The target was an archaeal Toprim domain-containing protein.

Target sequence: MDPKETLETLNEIMDEMDKASRIMPIIVEGLKDRMALRSLGINGHIIVLNDGDTILGTCEKLAREWSAVIIFTDWDQKGGELAHALMDAMRSMEISYDSEYRANISALVKKDVKDVEGLPSLMRRMRMLSGGGRAVF

Starting minibinder sequence: SAEVERFIRDLIRIFLRLVARQQARDAEIGAGAPGSLGPRHLARSTRRFLPHLEPAIREEIEAQRRR

The two are predicted to dock like this:
């Protein structure tokens, strides 16, 4: 897939994820991940995982307000283990979860970035490569 | 307005797709649990979804007015 088509697909996913985030929180690993998503136009609810909480404790807090969440942890080994642990806990507590936004974006970018924090820089580079390459700086 | 109506439709579509995916996932894993696939699961999910809908719509209306 060429960079322009990849970027268009990423933008479509981000637009839908923004709408979804208005009614269900996106779960990320760190503050810089939240900042990255905000810079990409995600303006709904984003919750940063707290190192002081267990996975079950996090899910108990989420279940008090939310019936559904979007899991959006990093694409490295730790992020994948967190995603699976969150999904297992949420399934046991009957919290609905989406993991498809994470998976679909991973399929487009995993060779270039391993964390959510890096996504804005990648998309900026794709924008320059796809036809705006007159001015790199 | 037509933009707000489209926004509402998109939110409802997203919610229903998530519920449908959850039901399919439960069926694949062999979840014979009656509550996870039936009308009661949909009713619980809807009850938890609706309180977030109004603030989201209100914020979208305000955002469009700032344009």
């Amino acid at each position: 897939m060429d960079p322009k088509e990849t970027l268009e697909t990423l933008n479509e996913i981000m637009d839908e994820m923004d709408k979804a985030s208005r009614i269900m929180p996106i779960i990320v690993e760190g503050l810089k991940d939240r900042m990255a998503l905000r810079s990409l136009g995600i303006n709904g609810h984003i919750i940063v995982l707290n190192d002081g909480d267990t996975i079950l404790g996090t899910c108990e807090k989420l279940a008090r307000e939310w019936s559904a969440v979007i899991i959006f942890t990093d694409w490295d080994q730790k992020g994948g283990e967190l995603a699976h642990a969150l999904m297992d806990a949420m399934r046991s507590m009957e919290i609905s979860y989406d993991s498809e936004y994470r998976a679909n974006i991973s399929a487009l970018v995993k060779k270039d970035v391993k964390d959510v924090e890096g996504l804005p820089s990648l998309m900026r580079r794709m924008r320059m490569l796809s036809g705006g390459g007159r001015a790199v700086f | 307005s037509a933009e707000v109506e489209r926004f509402i439709r998109d939110l409802i579509r997203i919610f229903l797709r998530l519920v449908a995916r959850q039901q399919a996932r439960d069926a694949e894993i062999g979840a014979g649990a009656p509550g996870s696939l039936g009308p009661r699961h949909l009713a619980r999910s809807t009850r938890r979804f609706l309180p977030h809908l109004e603030p989201a719509i209100r914020e979208e209306i305000e955002a469009q007015r700032r344009r």

All structures and binding effects below were computed rather than measured, and they may be mistaken.

## Variant 1: R48D

The predicted binding outlook for R48D was neutral. In the binder's second helix, R48 had rested against the target's loop residue S67. Aspartate instead formed hydrogen bonds with that serine, including its backbone, while binder R40 gained a salt bridge to target E94 and binder H52 lost contact with target E65. These changes apparently balanced out, and the starting design remained the parent sequence.

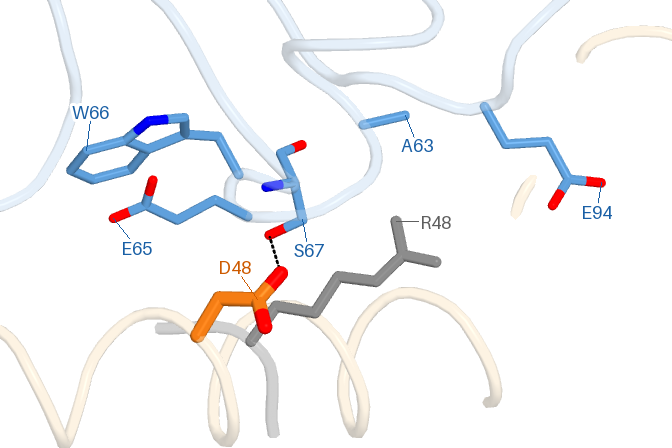
R48D near target W66 and S67, with the old side chain in gray, the new one in orange and target residues in blue. The close-ups each come from a single predicted structure, whose polar contacts are dashed; some don't hold up in repeat predictions, and the text doesn't count them.

## Variant 2: L18Q

Under L18Q, predicted affinity for the target went up. Leucine, in the first helix, had made nonpolar contact with target M24, A68 and S96. Glutamine lay against A68 and D98 and hydrogen-bonded to S96 and the backbone of Y97. Its amide probably satisfied polar groups along this strand that leucine could not. L18Q entered the parent sequence.

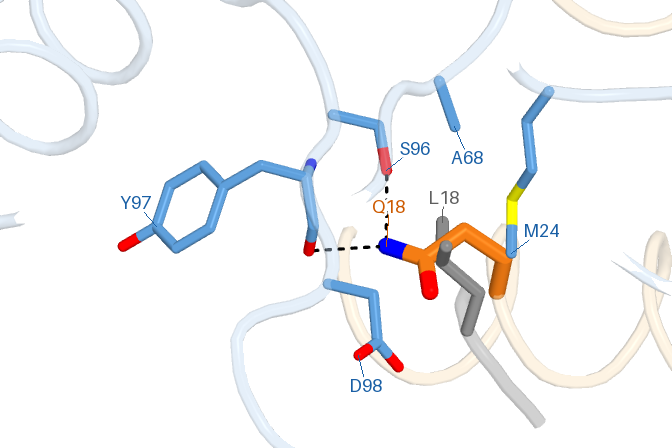
L18Q with target A68, S96, Y97 and D98.

## Variant 3: Q18M

Relative to the parent sequence, Q18M made a poorer predicted binder. Methionine still touched target A68 and S96, but the hydrogen bonds to S96 and Y97 disappeared. Since the two side chains have similar reach, the comparison suggested that glutamine's polar tip was what mattered. Q18 stayed.

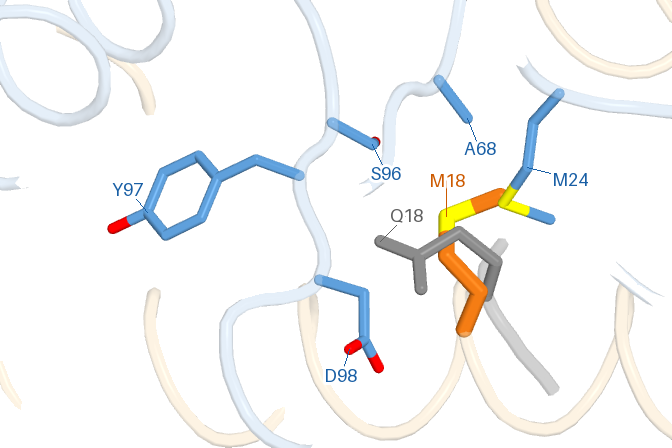
Q18M with target A68, S96 and Y97.

## Variant 4: R21D

R21D seemed, in the model, to strongly disfavor complex formation. R21, in the first helix, had formed a salt bridge with target D98, and the variant could not be placed reliably on the target. Bringing a carboxylate toward D98 and nearby E100 plausibly turned attraction into repulsion. The replacement was dropped.

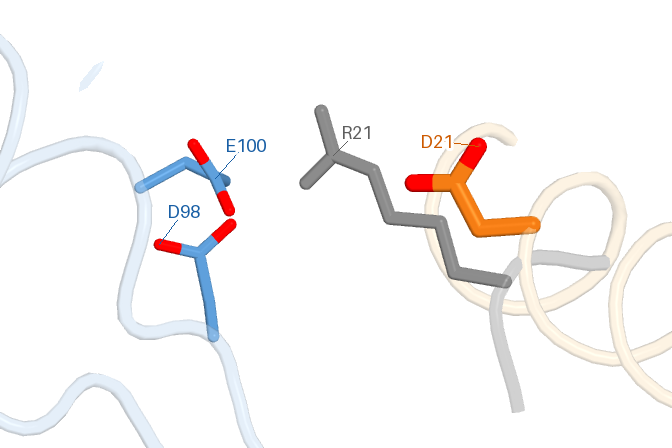
R21D laid onto the earlier design's pose, beside target D98 and E100.

## Variant 5: F49Y

Put simply, F49Y was predicted to make the binder stick far less tightly. The phenylalanine in the second helix had leaned on target I23, whereas tyrosine met A68. Binder Q18 also traded its hydrogen bond to the target's Y97 backbone for one to D98. The added hydroxyl may have pulled the ring from its hydrophobic partner, and F49 was retained.

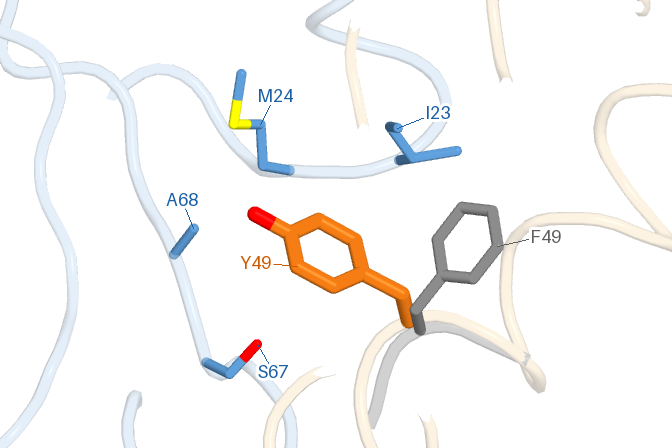
F49Y with target I23 and A68.

## Variant 6: I14F+R48T

For I14F+R48T, the computed outlook was strongly negative. I14, in the first helix, had nestled against target E16, K19 and A20, while R48 in this parent reached the A63 backbone, W66 and S67. No dependable binding arrangement emerged. A bulky ring might have crowded the target helix, or threonine might have fallen short of the loop, but the effects could not be separated. Neither replacement was kept.

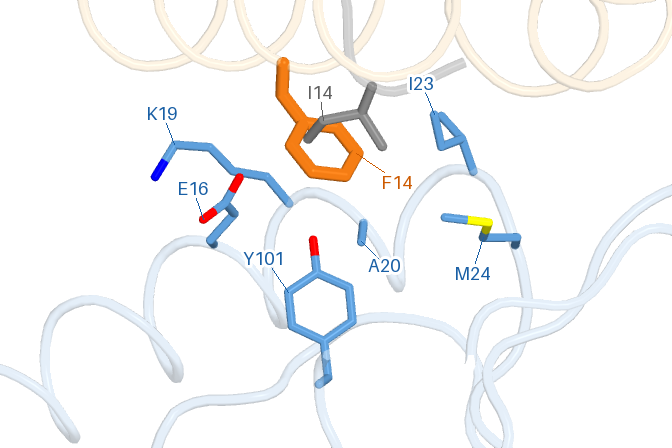
I14F with target E16, K19 and A20.

## Variant 7: R13Y+R25M

Under R13Y+R25M, expected affinity fell sharply. Both arginines belonged to the first helix, where R13 had paired with target E16 and R25 had lain against Y97. The variant's position on the target was uncertain. Losing the salt bridge, the arginine–aromatic contact or both could have been responsible, and the parent sequence stood.

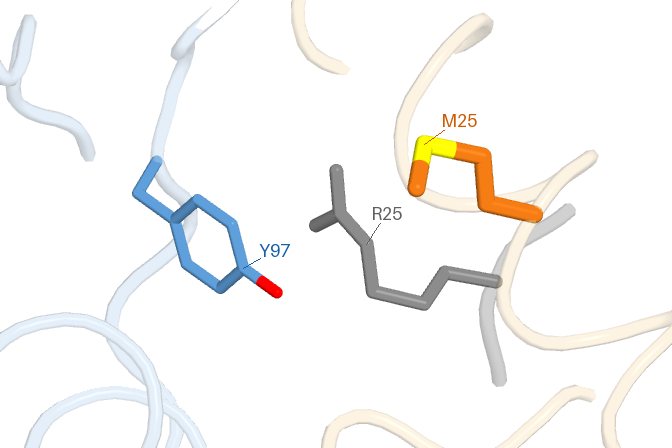
R25M beside target Y97.

## Variant 8: R13T+Q18N+F49G

Compared with the parent sequence, R13T+Q18N+F49G gave a much poorer predicted binder. Threonine lost the salt bridge to target E16. Asparagine, shorter than glutamine, touched M24 and no longer bonded to S96 or Y97. Glycine gave up I23 and made a backbone hydrogen bond to S67, while binder F15 settled against I23. With several anchors removed together, none could be singled out, and the set was discarded.

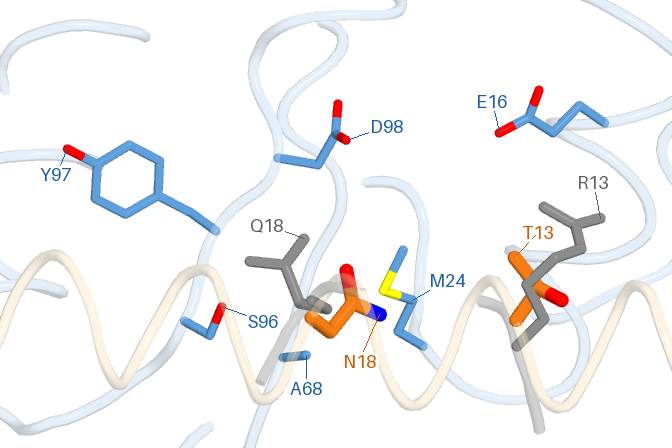
Q18N and R13T with target E16, M24, S96 and Y97.

## Variant 9: F15K

F15K appeared to weigh heavily against complex formation in the prediction. F15, in the first helix, had only grazed target I23 and S67, yet the lysine variant had no well-defined binding mode. So light a contact hardly explained the loss, although a charge beside I23 or weaker packing within the binder might have. F15 remained.

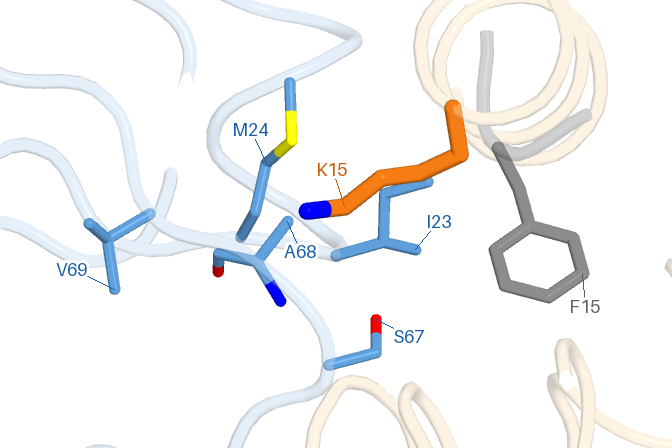
F15K laid onto the earlier design's pose, near target I23 and S67.

## Variant 10: D10L

In short, D10L was expected to loosen the binder's hold greatly. D10, in the first helix, had both rested on target K19 and formed a salt bridge with it. Leucine offered no opposing charge, and the modelled complex became unreliable, suggesting that this ion pair helped position the helix. D10 was retained.

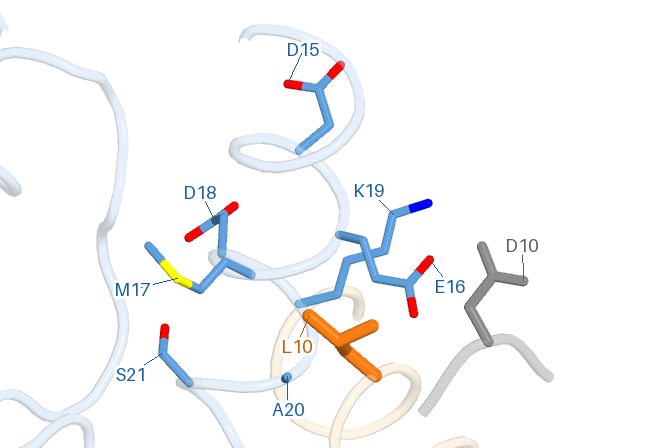
D10L laid onto the earlier design's pose, near target E16 and K19.

## Variant 11: H52R

The predicted outlook for H52R was positive. Histidine, in the second helix, had contacted target E65 and W66 and hydrogen-bonded to the E65 backbone. Arginine preserved that bond and lay against I23 and W66, so its longer chain probably spanned this surface better. Elsewhere, binder L37 gained target E94 and S96, although binder L11 lost I23. H52R joined L18Q in the parent sequence.

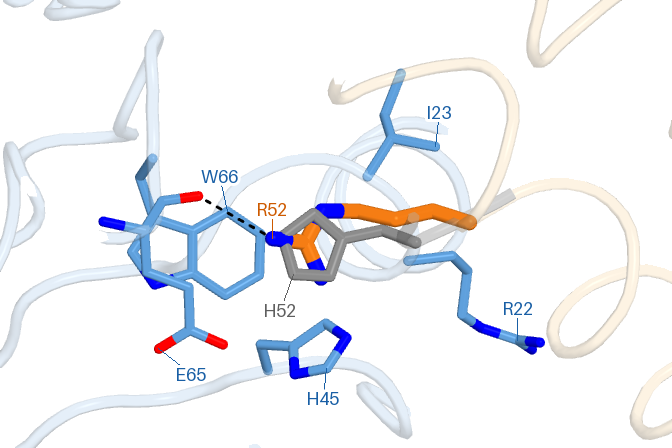
H52R with target I23, E65 and W66.

## Variant 12: E54R

Under E54R, computed affinity dropped steeply. Neither residue at this second-helix position made lasting contact with the target. Binder L37 nevertheless left target E94 and S96, and binder H41 lost its hydrogen bond to the S67 backbone. The charge reversal may have acted indirectly, by a route the contacts did not reveal. It was not adopted.

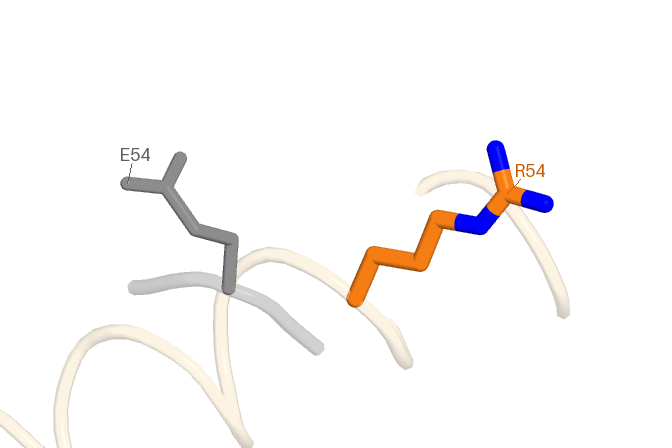
E54R, with no target residue close enough to be drawn.

## Variant 13: E5M

Relative to the parent sequence, E5M produced a far weaker predicted binder. Position 5, early in the first helix, stayed clear of the target with either side chain. However, binder R13 lost its salt bridge to target E16, and binder Q18 its hydrogen bonds to S96 and Y97. Those losses fitted the outcome, though their link to so distant a replacement was unclear. The parent sequence was unchanged.

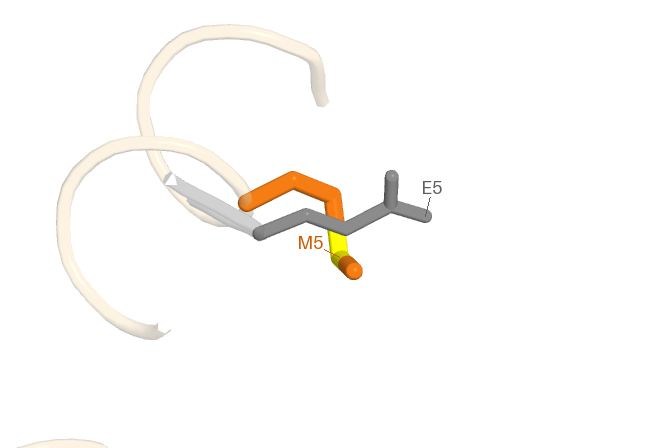
E5M, with no target residue near enough to show.

## Variant 14: S36Y+S45A

S36Y+S45A seemed to strongly disfavor the modelled complex. Position 36, in the binder's loop, had no persistent target contact before or after, and alanine in the second helix lost the faint touch of S45 on target S67. The binder shifted on the target, breaking the bonds from its Q18 to S96 and Y97 and lifting its L37 off E94. Neither replacement clearly accounted for the shift, and the pair was set aside.

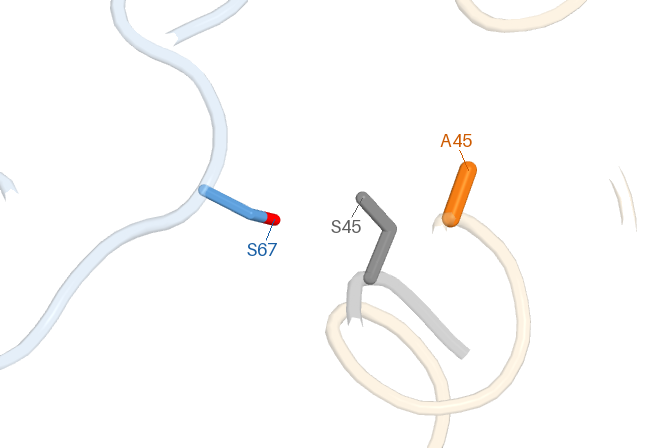
S45A beside target S67.

## Variant 15: R21Q+I29A+P55A

Put simply, R21Q+I29A+P55A was predicted to tighten binding. Glutamine replaced the salt bridge to target D98 with a hydrogen bond, so a neutral donor could apparently serve where aspartate had not. Positions 29 and 55, in the first and second helices, remained off the interface, though alanine generally suits a helix better than isoleucine or proline. The gain came despite binder Q18 losing its bond to target Y97, and could not be assigned to any single replacement. All three were carried forward.

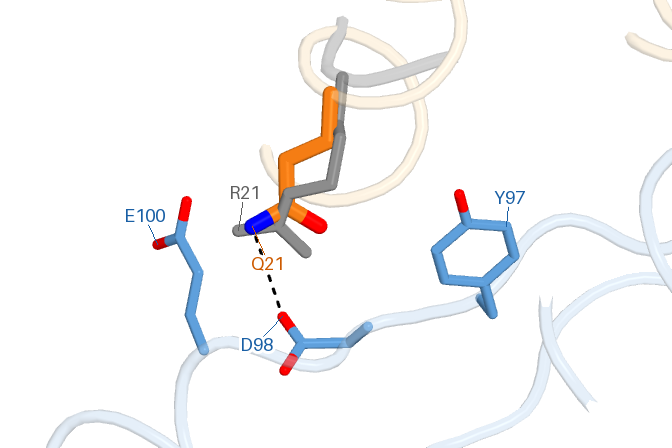
R21Q with target Y97, D98 and E100.

## Variant 16: S45A

For S45A alone, the computed outlook was neutral. Serine and alanine both merely brushed target S67, suggesting that the binder's hydroxyl contributed little. Hydrogen bonds from binder Q21 to target D98 and from binder H41 to the S67 backbone disappeared without evident cost. The parent sequence kept S45.

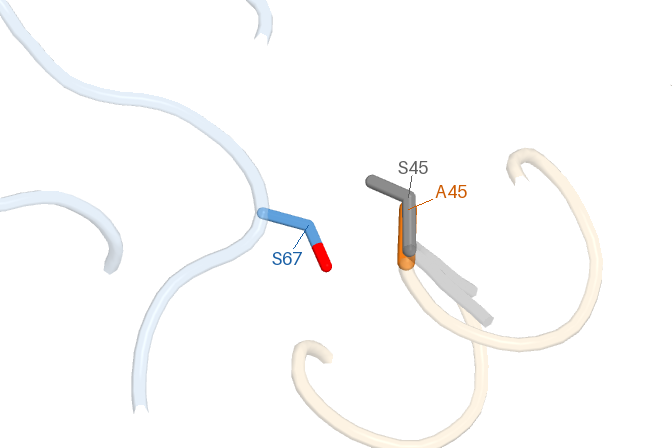
S45A next to target S67.

## Variant 17: L37M

Under L37M, predicted affinity held steady. The leucine in the binder's loop had rested on target E94, whereas methionine only skimmed S96. Binder Q22 and H41 also lost hydrogen bonds to S96 and the S67 backbone, respectively. This site seemed to tolerate either nonpolar side chain, and L37 stayed.

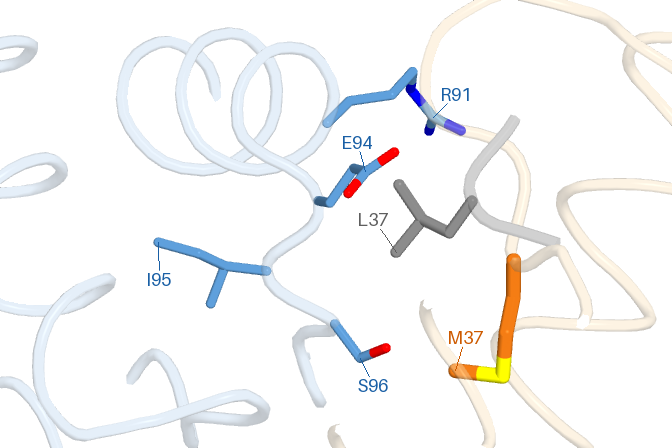
L37M with target E94 and S96.

## Variant 18: E5M+S36Y

Relative to the parent sequence, E5M+S36Y made a better predicted binder. Neither position engaged the target before or after, and the only new contact, between binder L37 and target S96, did little to explain the gain. Both replacements had appeared in much poorer variants of an earlier parent, so their effects may have depended on the surrounding sequence. Both were kept.

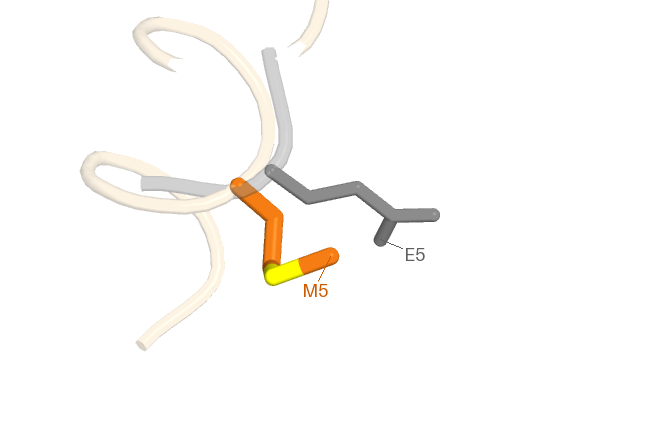
E5M, with no target residue within drawing range.

## The final design

The best design carried E5M+L18Q+R21Q+I29A+S36Y+H52R+P55A. It was predicted to bind far better than the starting design, with a confidently modelled interface.

Final sequence: SAEVMRFIRDLIRIFLRQVAQQQARDAEAGAGAPGYLGPRHLARSTRRFLPRLEAAIREEIEAQRRR

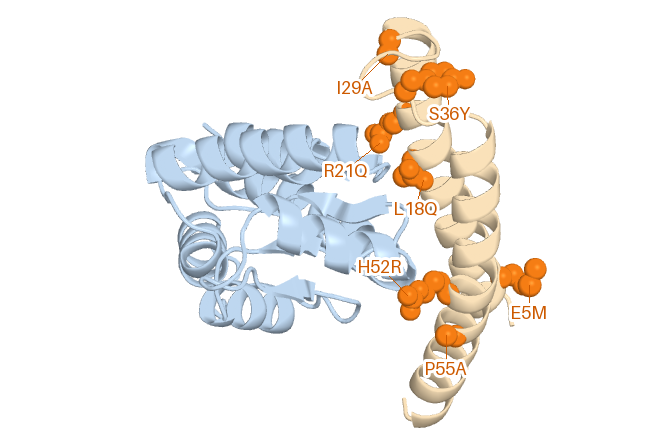
The whole final complex, with the target in pale blue, the binder in pale orange and side chains that differ from the start as orange spheres.

## What the predictions favored

Against the target helix bearing E16 and K19, the predictions favored complementary charges around a compact hydrophobic residue: binder D10 paired with K19, R13 and R17 paired with E16, and I14 lay against A20. Along the target's S96–D98 strand, they favored hydrogen-bonding side chains with sufficient reach. Glutamine outperformed leucine and methionine at binder position 18, arginine or glutamine served at 21, and Q22 and R25 extended the contact.

Target I23 was best met by the binder's nonpolar F49, with F15 nearby. The adjoining E65–S67 stretch favored arginine over histidine at binder position 52, where it ultimately formed a salt bridge with E65. Binder R48, H41 and R40 added polar contacts from there to target E94, although position 48 had also tolerated aspartate.

The predictions argued against an acid facing target D98 and, in the binder, against leucine at 10, lysine at 15, tyrosine at 49 and arginine at 54. Variants that enlarged I14 or removed R13 also fared badly, but only in combination with other replacements. Positions away from the interface could move predicted binding in either direction, and were best judged anew in each parent sequence.